# Fitting a helical minibinder to MazF

How does a small protein hold on to a surface that is partly oily and partly charged? Our site on the mRNA interferase MazF, from Micromonosporaceae, mixes aliphatic side chains and aromatic rings with acids and bases. A binder has to cover the nonpolar parts without crowding them, while leaving the charges access to partners or to water. Every structure and outcome here is computed, and none comes from a binding experiment.

Here is the target: MADYTLGSRRIRVLVVSSDVYTRKYPVIVLIHDRADGDVPGILLPLPNDLAGGGTIDLSRIRFADPEAFGHRHGRITPALAAKVDQGLRRLLGL

Here is the starting binder, 91 residues long: SLEEYKERVEAAFALIFIRLMRSPDKKTAEELKRELPRLAAAAYRHVARRMREAGISDEEIRRFFKENADEFKKLENIILDAINEAAKANS

Here is the predicted structure of the unmutated complex.
Amino acid sequence: MADYTLGSRRIRVLVVSSDVYTRKYPVIVLIHDRADGDVPGILLPLPNDLAGGGTIDLSRIRFADPEAFGHRHGRITPALAAKVDQGLRRLLGL
Amino acid sequence: SLEEYKERVEAAFALIFIRLMRSPDKKTAEELKRELPRLAAAAYRHVARRMREAGISDEEIRRFFKENADEFKKLENIILDAINEAAKANS
């Protein structure tokens, strides 16, 4: 997880691409400070002890500018990573 | 604003990119390279449908895609570059 500059805003993001293939084109999903809705499997809550909590929004996926990353935060747990993977597969129709 | 629709196009391409990165072998790369024109067209049609449902005129939709054609082509090229890298990684 990391800070990211999107336009004039500083937001939190989760990098969802492999480091081997993403040096030039990282892919991120946005993290909301608050939950704005409930879409099970697509809006994934972050534990409060991970970088201040929030909600991972898998529908807000995009390419990232590698130079726009800021401070790096902790890593998500393997269990949460599995939920991210499952949600992305649902969005892909797999 | 029409910015929402640019984000939807980018999201569709990012999902195609992630499909490759989850199985980054030469077979998947070759399949995606063959399918990319169809997948891109499907993404554009889907976003255009959403714009029509929101009441945006056909003329405004055509202008939107014309004005953003270079940006959307850059997204297609990102995927093509990743496909070429994945093909090299397995050779």

The binder's first helix lies across target strand residues Val27, Ile61, Arg62 and Phe63, and reaches helical Asp85, Leu91 and Leu92. Its third helix meets target Phe63 and the loop bearing Tyr21 and Tyr25. A script chooses the edits, always in the binder, and each candidate is compared with the incumbent, the best design so far.

## Ala82Ser

We begin in the third helix, where Ala82 has no lasting contact with MazF, and give it a hydroxyl. The modelled interaction gets stronger, and this candidate becomes the incumbent.

Ser82 only grazes target Tyr21 and Tyr25. Elsewhere, binder Arg22 gains a hydrogen bond to the backbone of target Val16 and binder Asp81 a salt bridge to target Lys24, while binder Pro24 leaves target Tyr21. The benefit may therefore be indirect, through a better seating of the helices.

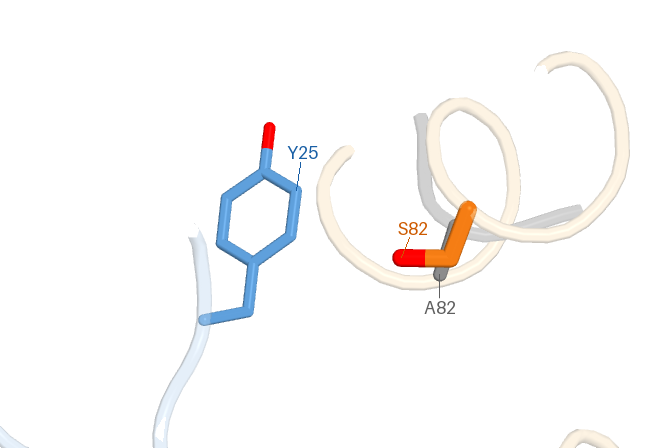
Ala82Ser beside target Tyr25, with the old side chain gray, the new one orange and target residues blue. Only one of the repeated predictions is pictured each time, with dashes for its possible hydrogen bonds; the text follows the consensus of the predictions, so the two can differ.

## Ala11Tyr and Arg22Val

In the first helix, Ala11 rests against target Ile61, while Arg22 bonds to target Val16's backbone and pairs with target Asp85. With both replaced, the modelled interaction becomes far weaker, and no reliable binding arrangement emerges.

Tyrosine may be too large for the space, and valine cannot make arginine's polar bonds. Either could be responsible.

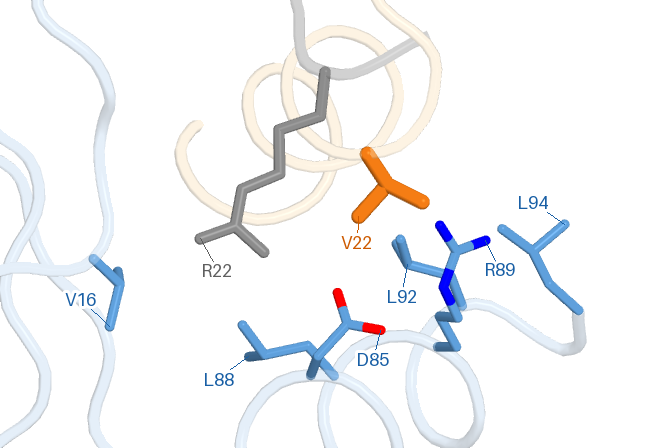
Arg22Val among target Val16, Asp85, Leu88, Arg89, Leu92 and Leu94.

## Asp81His

Asp81, in the third helix, forms a salt bridge with target Lys24 and both touches and hydrogen-bonds to target Tyr25. Histidine here weakens the modelled interaction.

His81 still leans on Tyr25 but no longer hydrogen-bonds to it, and offers Lys24 only a hydrogen bond. Binder Arg22 also loses its backbone bond. A mostly neutral ring is probably a poor substitute for a carboxylate facing lysine.

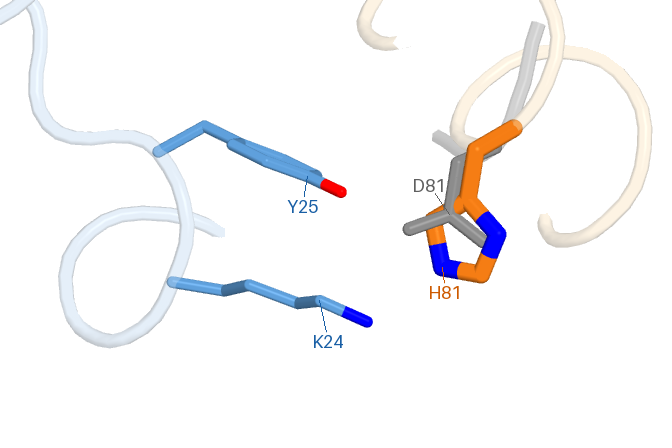
Asp81His with target Lys24 and Tyr25.

## Leu75Phe

Leu75, also in the third helix, sits against target Phe63. Making it aromatic leaves the modelled interaction essentially unchanged, so the incumbent stays.

Phe75 touches the same ring. Apparently either nonpolar side chain can provide this cover.

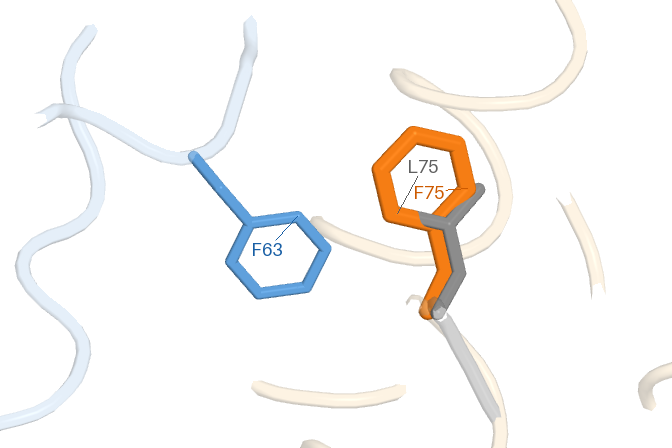
Leu75Phe next to target Phe63.

## Leu15Ile

From the first helix, Leu15 nestles among target Ile61, Leu91 and Leu92. Its isomer gives a modelled interaction of about the same strength and is not kept.

Ile15 trades target Leu91 for Leu88. Among other shifts, binder Arg22 gains a salt bridge to target Asp19, and binder Met21 moves from target Tyr21 to Val20. This oily patch seems to accept either shape.

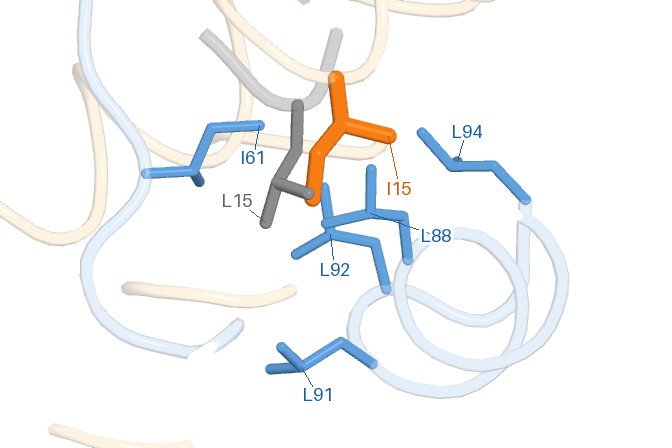
Leu15Ile among target Ile61, Leu88, Leu91, Leu92 and Leu94.

## Ala11Gly and Ile78Val

Now we trim Ala11, which touches target Ile61, and third-helix Ile78, which touches target Tyr25 and Phe63. The modelled interaction gets weaker.

Gly11 hardly reaches Ile61, while Val78 keeps both partners, and binder Phe17 picks up target Thr22. Less buried surface, or glycine's poor helix propensity, could explain the loss, but we cannot separate the edits.

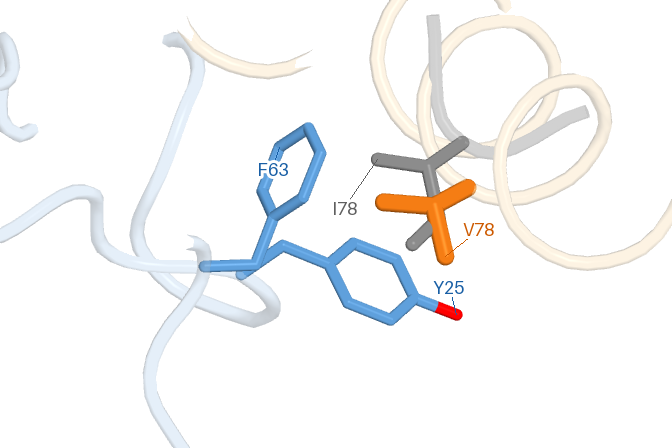
Ile78Val with target Tyr25 and Phe63.

## Asp25Glu and Leu75Phe

Binder Asp25 sits in a loop with no persistent target contact, and Leu75 lies against target Phe63. This pair strengthens the modelled interaction, and both edits enter the incumbent.

Glu25 still has no regular partner, and Phe75 stays on Phe63. Binder Arg22 now lies against target Asp19 and forms a salt bridge with it, while binder Met21 leaves target Tyr21. Since Leu75Phe alone was neutral, Glu25 presumably matters, alone or in combination. The contacts don't settle how, as that bridge also appeared with Leu15Ile to no advantage.

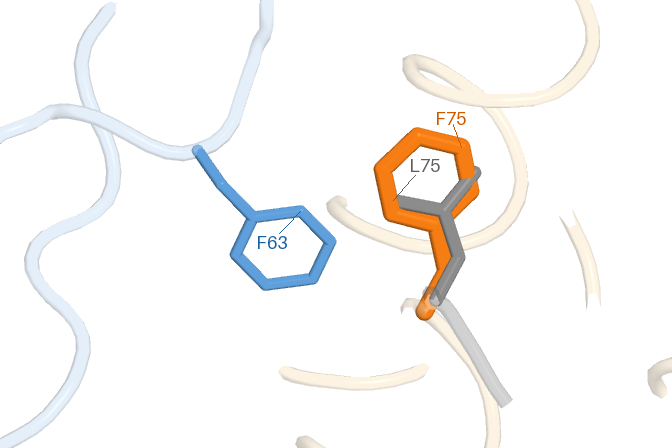
Leu75Phe against target Phe63.

## Phe13Leu

Phe13, in the first helix, also rests on target Phe63. With leucine in its place, the modelled interaction is weaker.

Leu13 just brushes the ring. Binder Ile79 comes into contact with Phe63, and binder Arg22 fits less closely against target Asp19. The larger aromatic probably covers Phe63 better from this position.

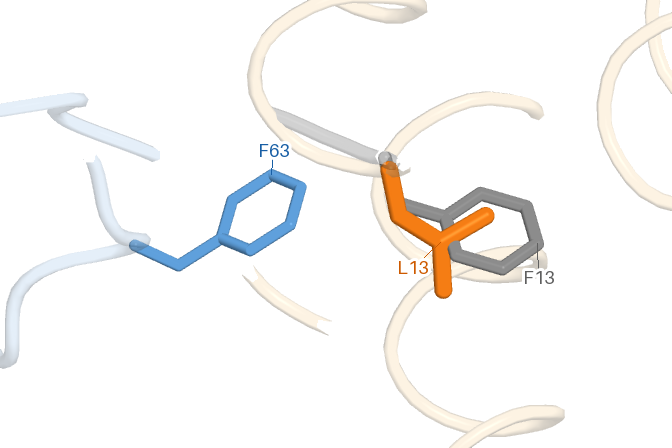
Phe13Leu beside target Phe63.

## Ile16Ala and Asp81Glu

First-helix Ile16 skims target Leu92, and Asp81 engages target Lys24 and Tyr25. Shortening one and lengthening the other weakens the modelled interaction.

Both new residues keep the old contacts. Some packing appears elsewhere, but binder Arg22 loses target Asp19. Ile16 may support the binder's own fold, or the longer acid may shift the helices; the cause remains open.

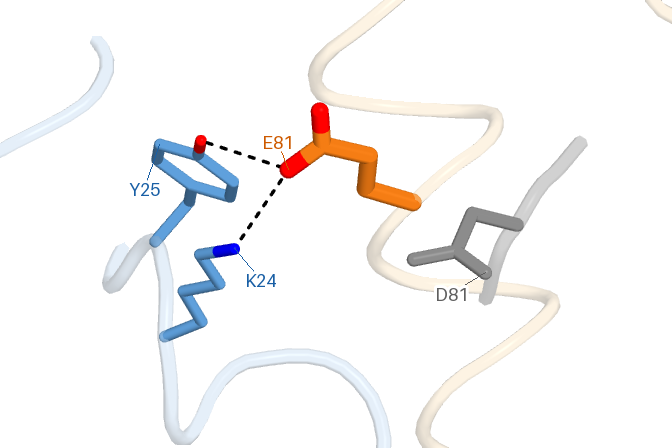
Asp81Glu with target Lys24 and Tyr25.

## Ala14Leu and Ile78Phe

Ala14, in the first helix, lies against target Ile61, Arg62 and Phe63, and Ile78 against target Tyr25 and Phe63. Enlarging both makes the modelled interaction much weaker, with no dependable placement of the binder.

Crowding around Phe63 is a reasonable guess, from either edit or both.

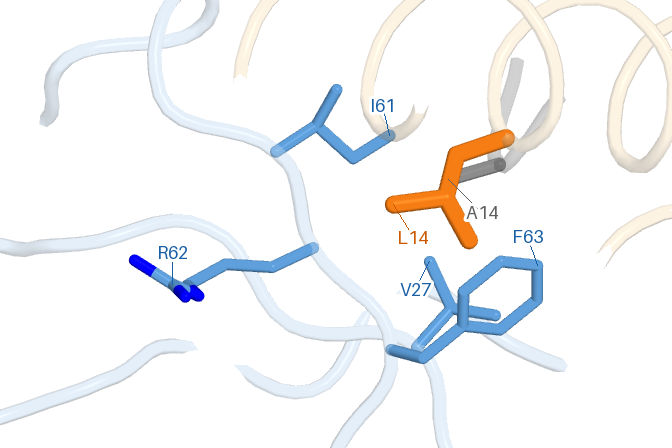
Ala14Leu among target Val27, Ile61, Arg62 and Phe63.

## Met21Lys and Phe75Leu

Met21, in the first helix, now touches target Val20, and Phe75 touches target Phe63. The modelled interaction weakens in this candidate.

Both contacts survive, though binder Arg22 sits less snugly against target Asp19. Lysine brings a charge to a nonpolar neighbour, which may be costly, but the return to leucine could also matter now that Glu25 is present.

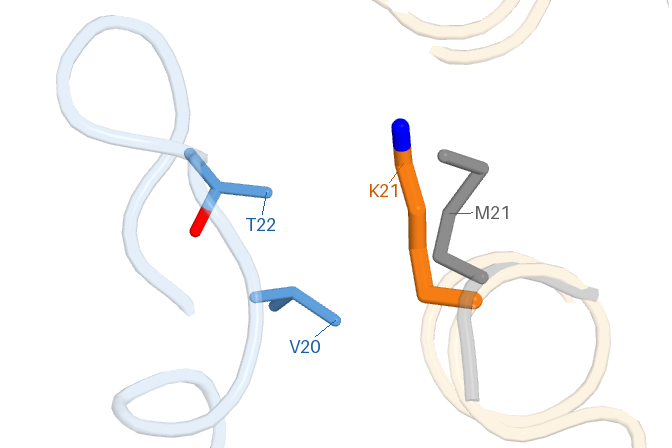
Met21Lys near target Val20 and Thr22.

## Ala14Ile and Ile16Trp

We return to Ala14, against target Ile61, Arg62 and Phe63, and Ile16, at the edge of target Leu92. The modelled interaction gets far weaker.

Ile14 adds target Val27, and Trp16 reaches target Leu94. Yet binder Glu10 loses its salt bridge to target Arg62, Ala11 leaves target Ile61, and Phe17 leaves target Val27. Added bulk may be levering the helix off the strand, so new contacts come at the expense of established ones.

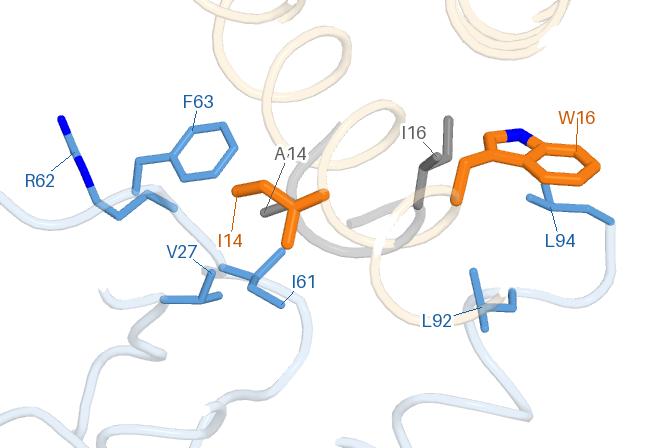
Ala14Ile and Ile16Trp with target Val27, Ile61, Arg62, Phe63, Leu92 and Leu94.

## His46Lys

In the second helix, His46 makes glancing contact with target Leu94. Lysine makes no appreciable difference to the modelled interaction, and histidine stays.

Lys46 has no consistent target partner, suggesting that the original touch contributes little.

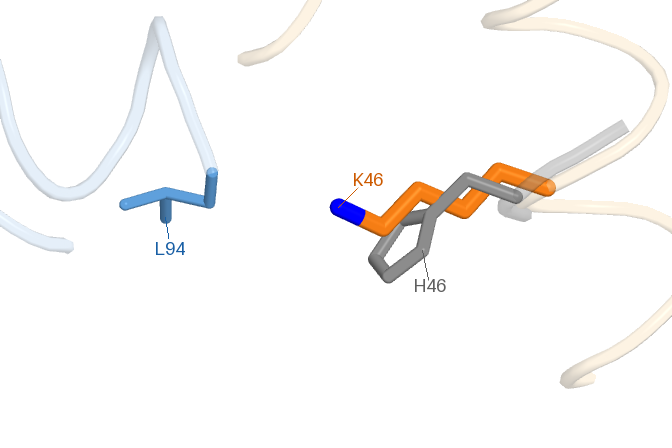
His46Lys near target Leu94.

## Glu10Arg

Glu10, in the first helix, lies along target Arg62, forms a salt bridge with it and hydrogen-bonds to target Phe63's backbone. Reversing its charge weakens the modelled interaction.

Arg10 holds none of these contacts, and binder Ala11 slips off target Ile61. Repulsion between the arginines, along with the lost bonds, is the likely reason.

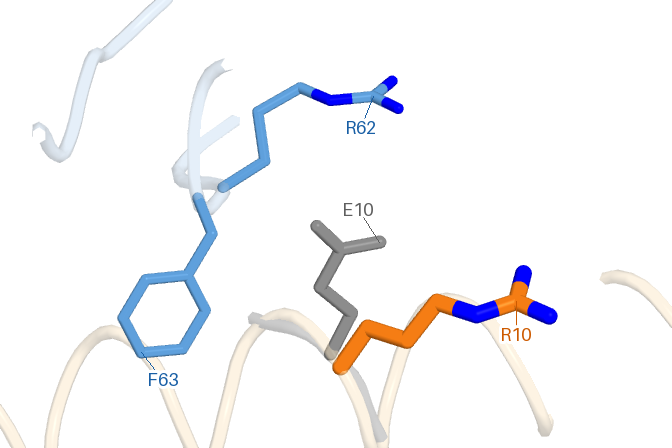
Glu10Arg with target Arg62 and Phe63.

## Glu76Tyr

Glu76, in the third helix, has no regular contact with MazF. The modelled interaction holds roughly level with tyrosine, and the edit is not adopted.

Tyr76 finds no partner either, although binder Met21 regains target Tyr21. This position probably lies outside the interface.

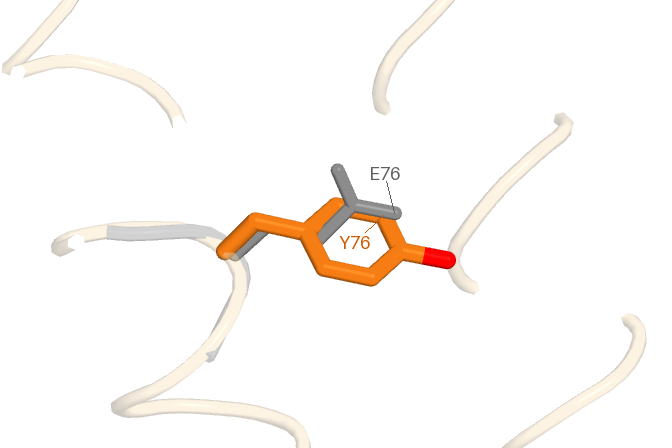
Glu76Tyr, with no target residue close enough to be drawn.

## Ile78Leu

Ile78 touches target Tyr25 and Phe63, and this time it changes alone. The modelled interaction comes out weaker.

Leu78 keeps both partners, but binder Ala11 loses target Ile61 and binder Arg22 loses target Asp19. Isoleucine's exact shape may help position the binder, which would also fit the candidates carrying valine or phenylalanine here.

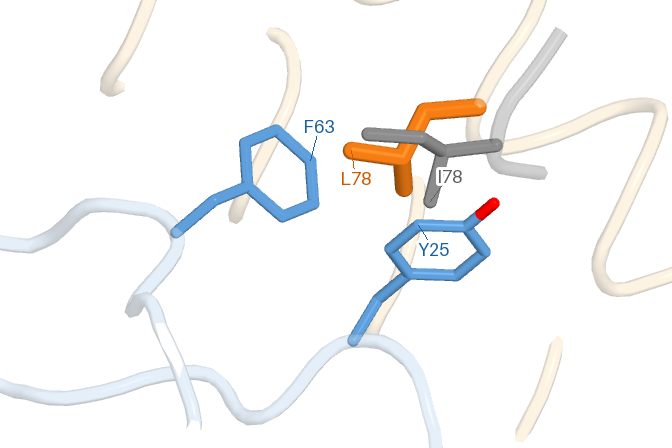
Ile78Leu with target Tyr25 and Phe63.

## Phe17Ile and Arg22Gln

In the first helix, Phe17 spans target Val20, Val27 and Phe63. Arg22 pairs with target Asp19 and Asp85 and bonds to target Val16's backbone. Replacing both gives a weaker modelled interaction.

Ile17 retains only Phe63. Gln22 keeps the backbone bond and touches target Ser17, but cannot form salt bridges. Lost nonpolar cover and lost charge pairing are both plausible costs.

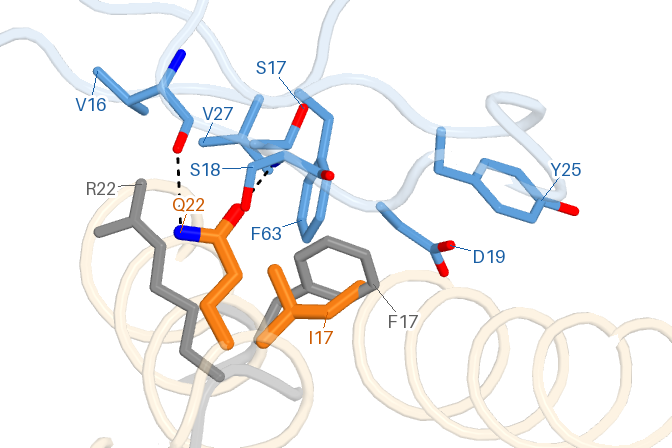
Arg22Gln and Phe17Ile with target Val16, Ser17, Asp19, Val27 and Phe63.

## Ala11Met and Ala42Trp

Ala11 touches target Ile61, while Ala42, in the second helix, has no stable target contact. The modelled interaction weakens sharply when both grow.

Met11 still meets Ile61, Trp42 grazes target Leu92, and binder Arg22 loses target Asp19. These contacts hardly explain so large a drop. Either side chain might strain the helices' packing.

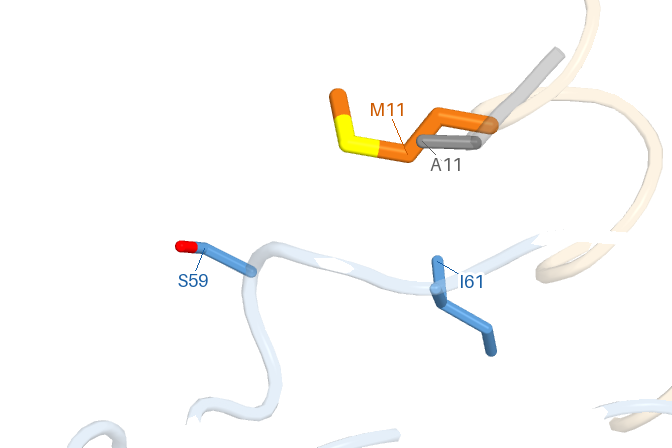
Ala11Met near target Ser59 and Ile61.

## Asp81Glu and Ser82Leu

Asp81 engages target Lys24 and Tyr25, and Ser82 now lightly touches target Thr22 and Tyr25. Together, these edits make the modelled interaction weaker.

Glu81 keeps its bonds and lies closer against Lys24, but Leu82 loses touch with the target. Binder Arg22 parts from target Asp19, as in the other Glu81 candidate. The longer acid is thus a suspect, though losing serine could matter too.

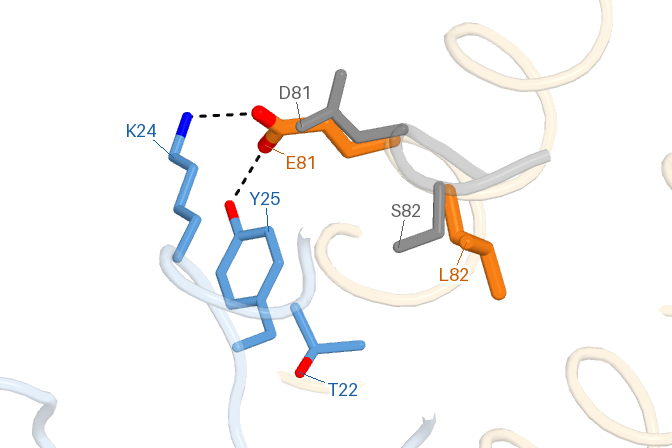
Asp81Glu and Ser82Leu with target Thr22, Lys24 and Tyr25.

## The resulting design

The best design overall carries Ala82Ser, Asp25Glu and Leu75Phe: SLEEYKERVEAAFALIFIRLMRSPEKKTAEELKRELPRLAAAAYRHVARRMREAGISDEEIRRFFKENADEFKKFENIILDSINEAAKANS

Its modelled interaction is far stronger than that of the starting binder, and its interface is predicted with confidence.

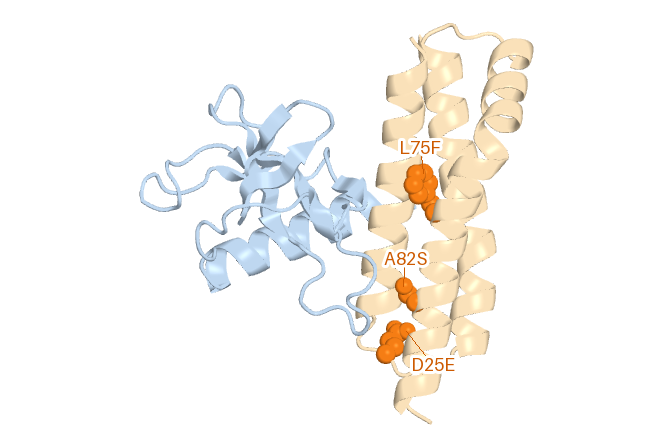
The whole final complex, with the target pale blue, the binder pale orange and side chains that differ from the start as orange spheres.

## What this target wants

The predictions favor close nonpolar cover around target Phe63, with aromatic Phe13 and branched Ile78 in the binder. Phe17 extends that cover to target Val20 and Val27, and Ile18 and Met21 lie alongside. Binder position 15 accepts leucine or isoleucine against the target's helical leucines, and position 75 accepted leucine or phenylalanine when changed alone. Alanine appears best at binder positions 11 and 14, facing the target strand, although that evidence comes from paired edits.

Around this core, the predictions favor complementary charges: binder Glu10 for target Arg62, binder Asp81 for target Lys24, and probably binder Arg22 for target Asp19 and Asp85. They also favor small, polar Ser82 and the pairing of Glu25 with Phe75, whose benefits seem indirect.

They argue against reversing or removing those charges, thinning the cover on Phe63, and adding bulk where the first helix already lies close. A new contact is worth little if making it displaces the ones that seat the binder.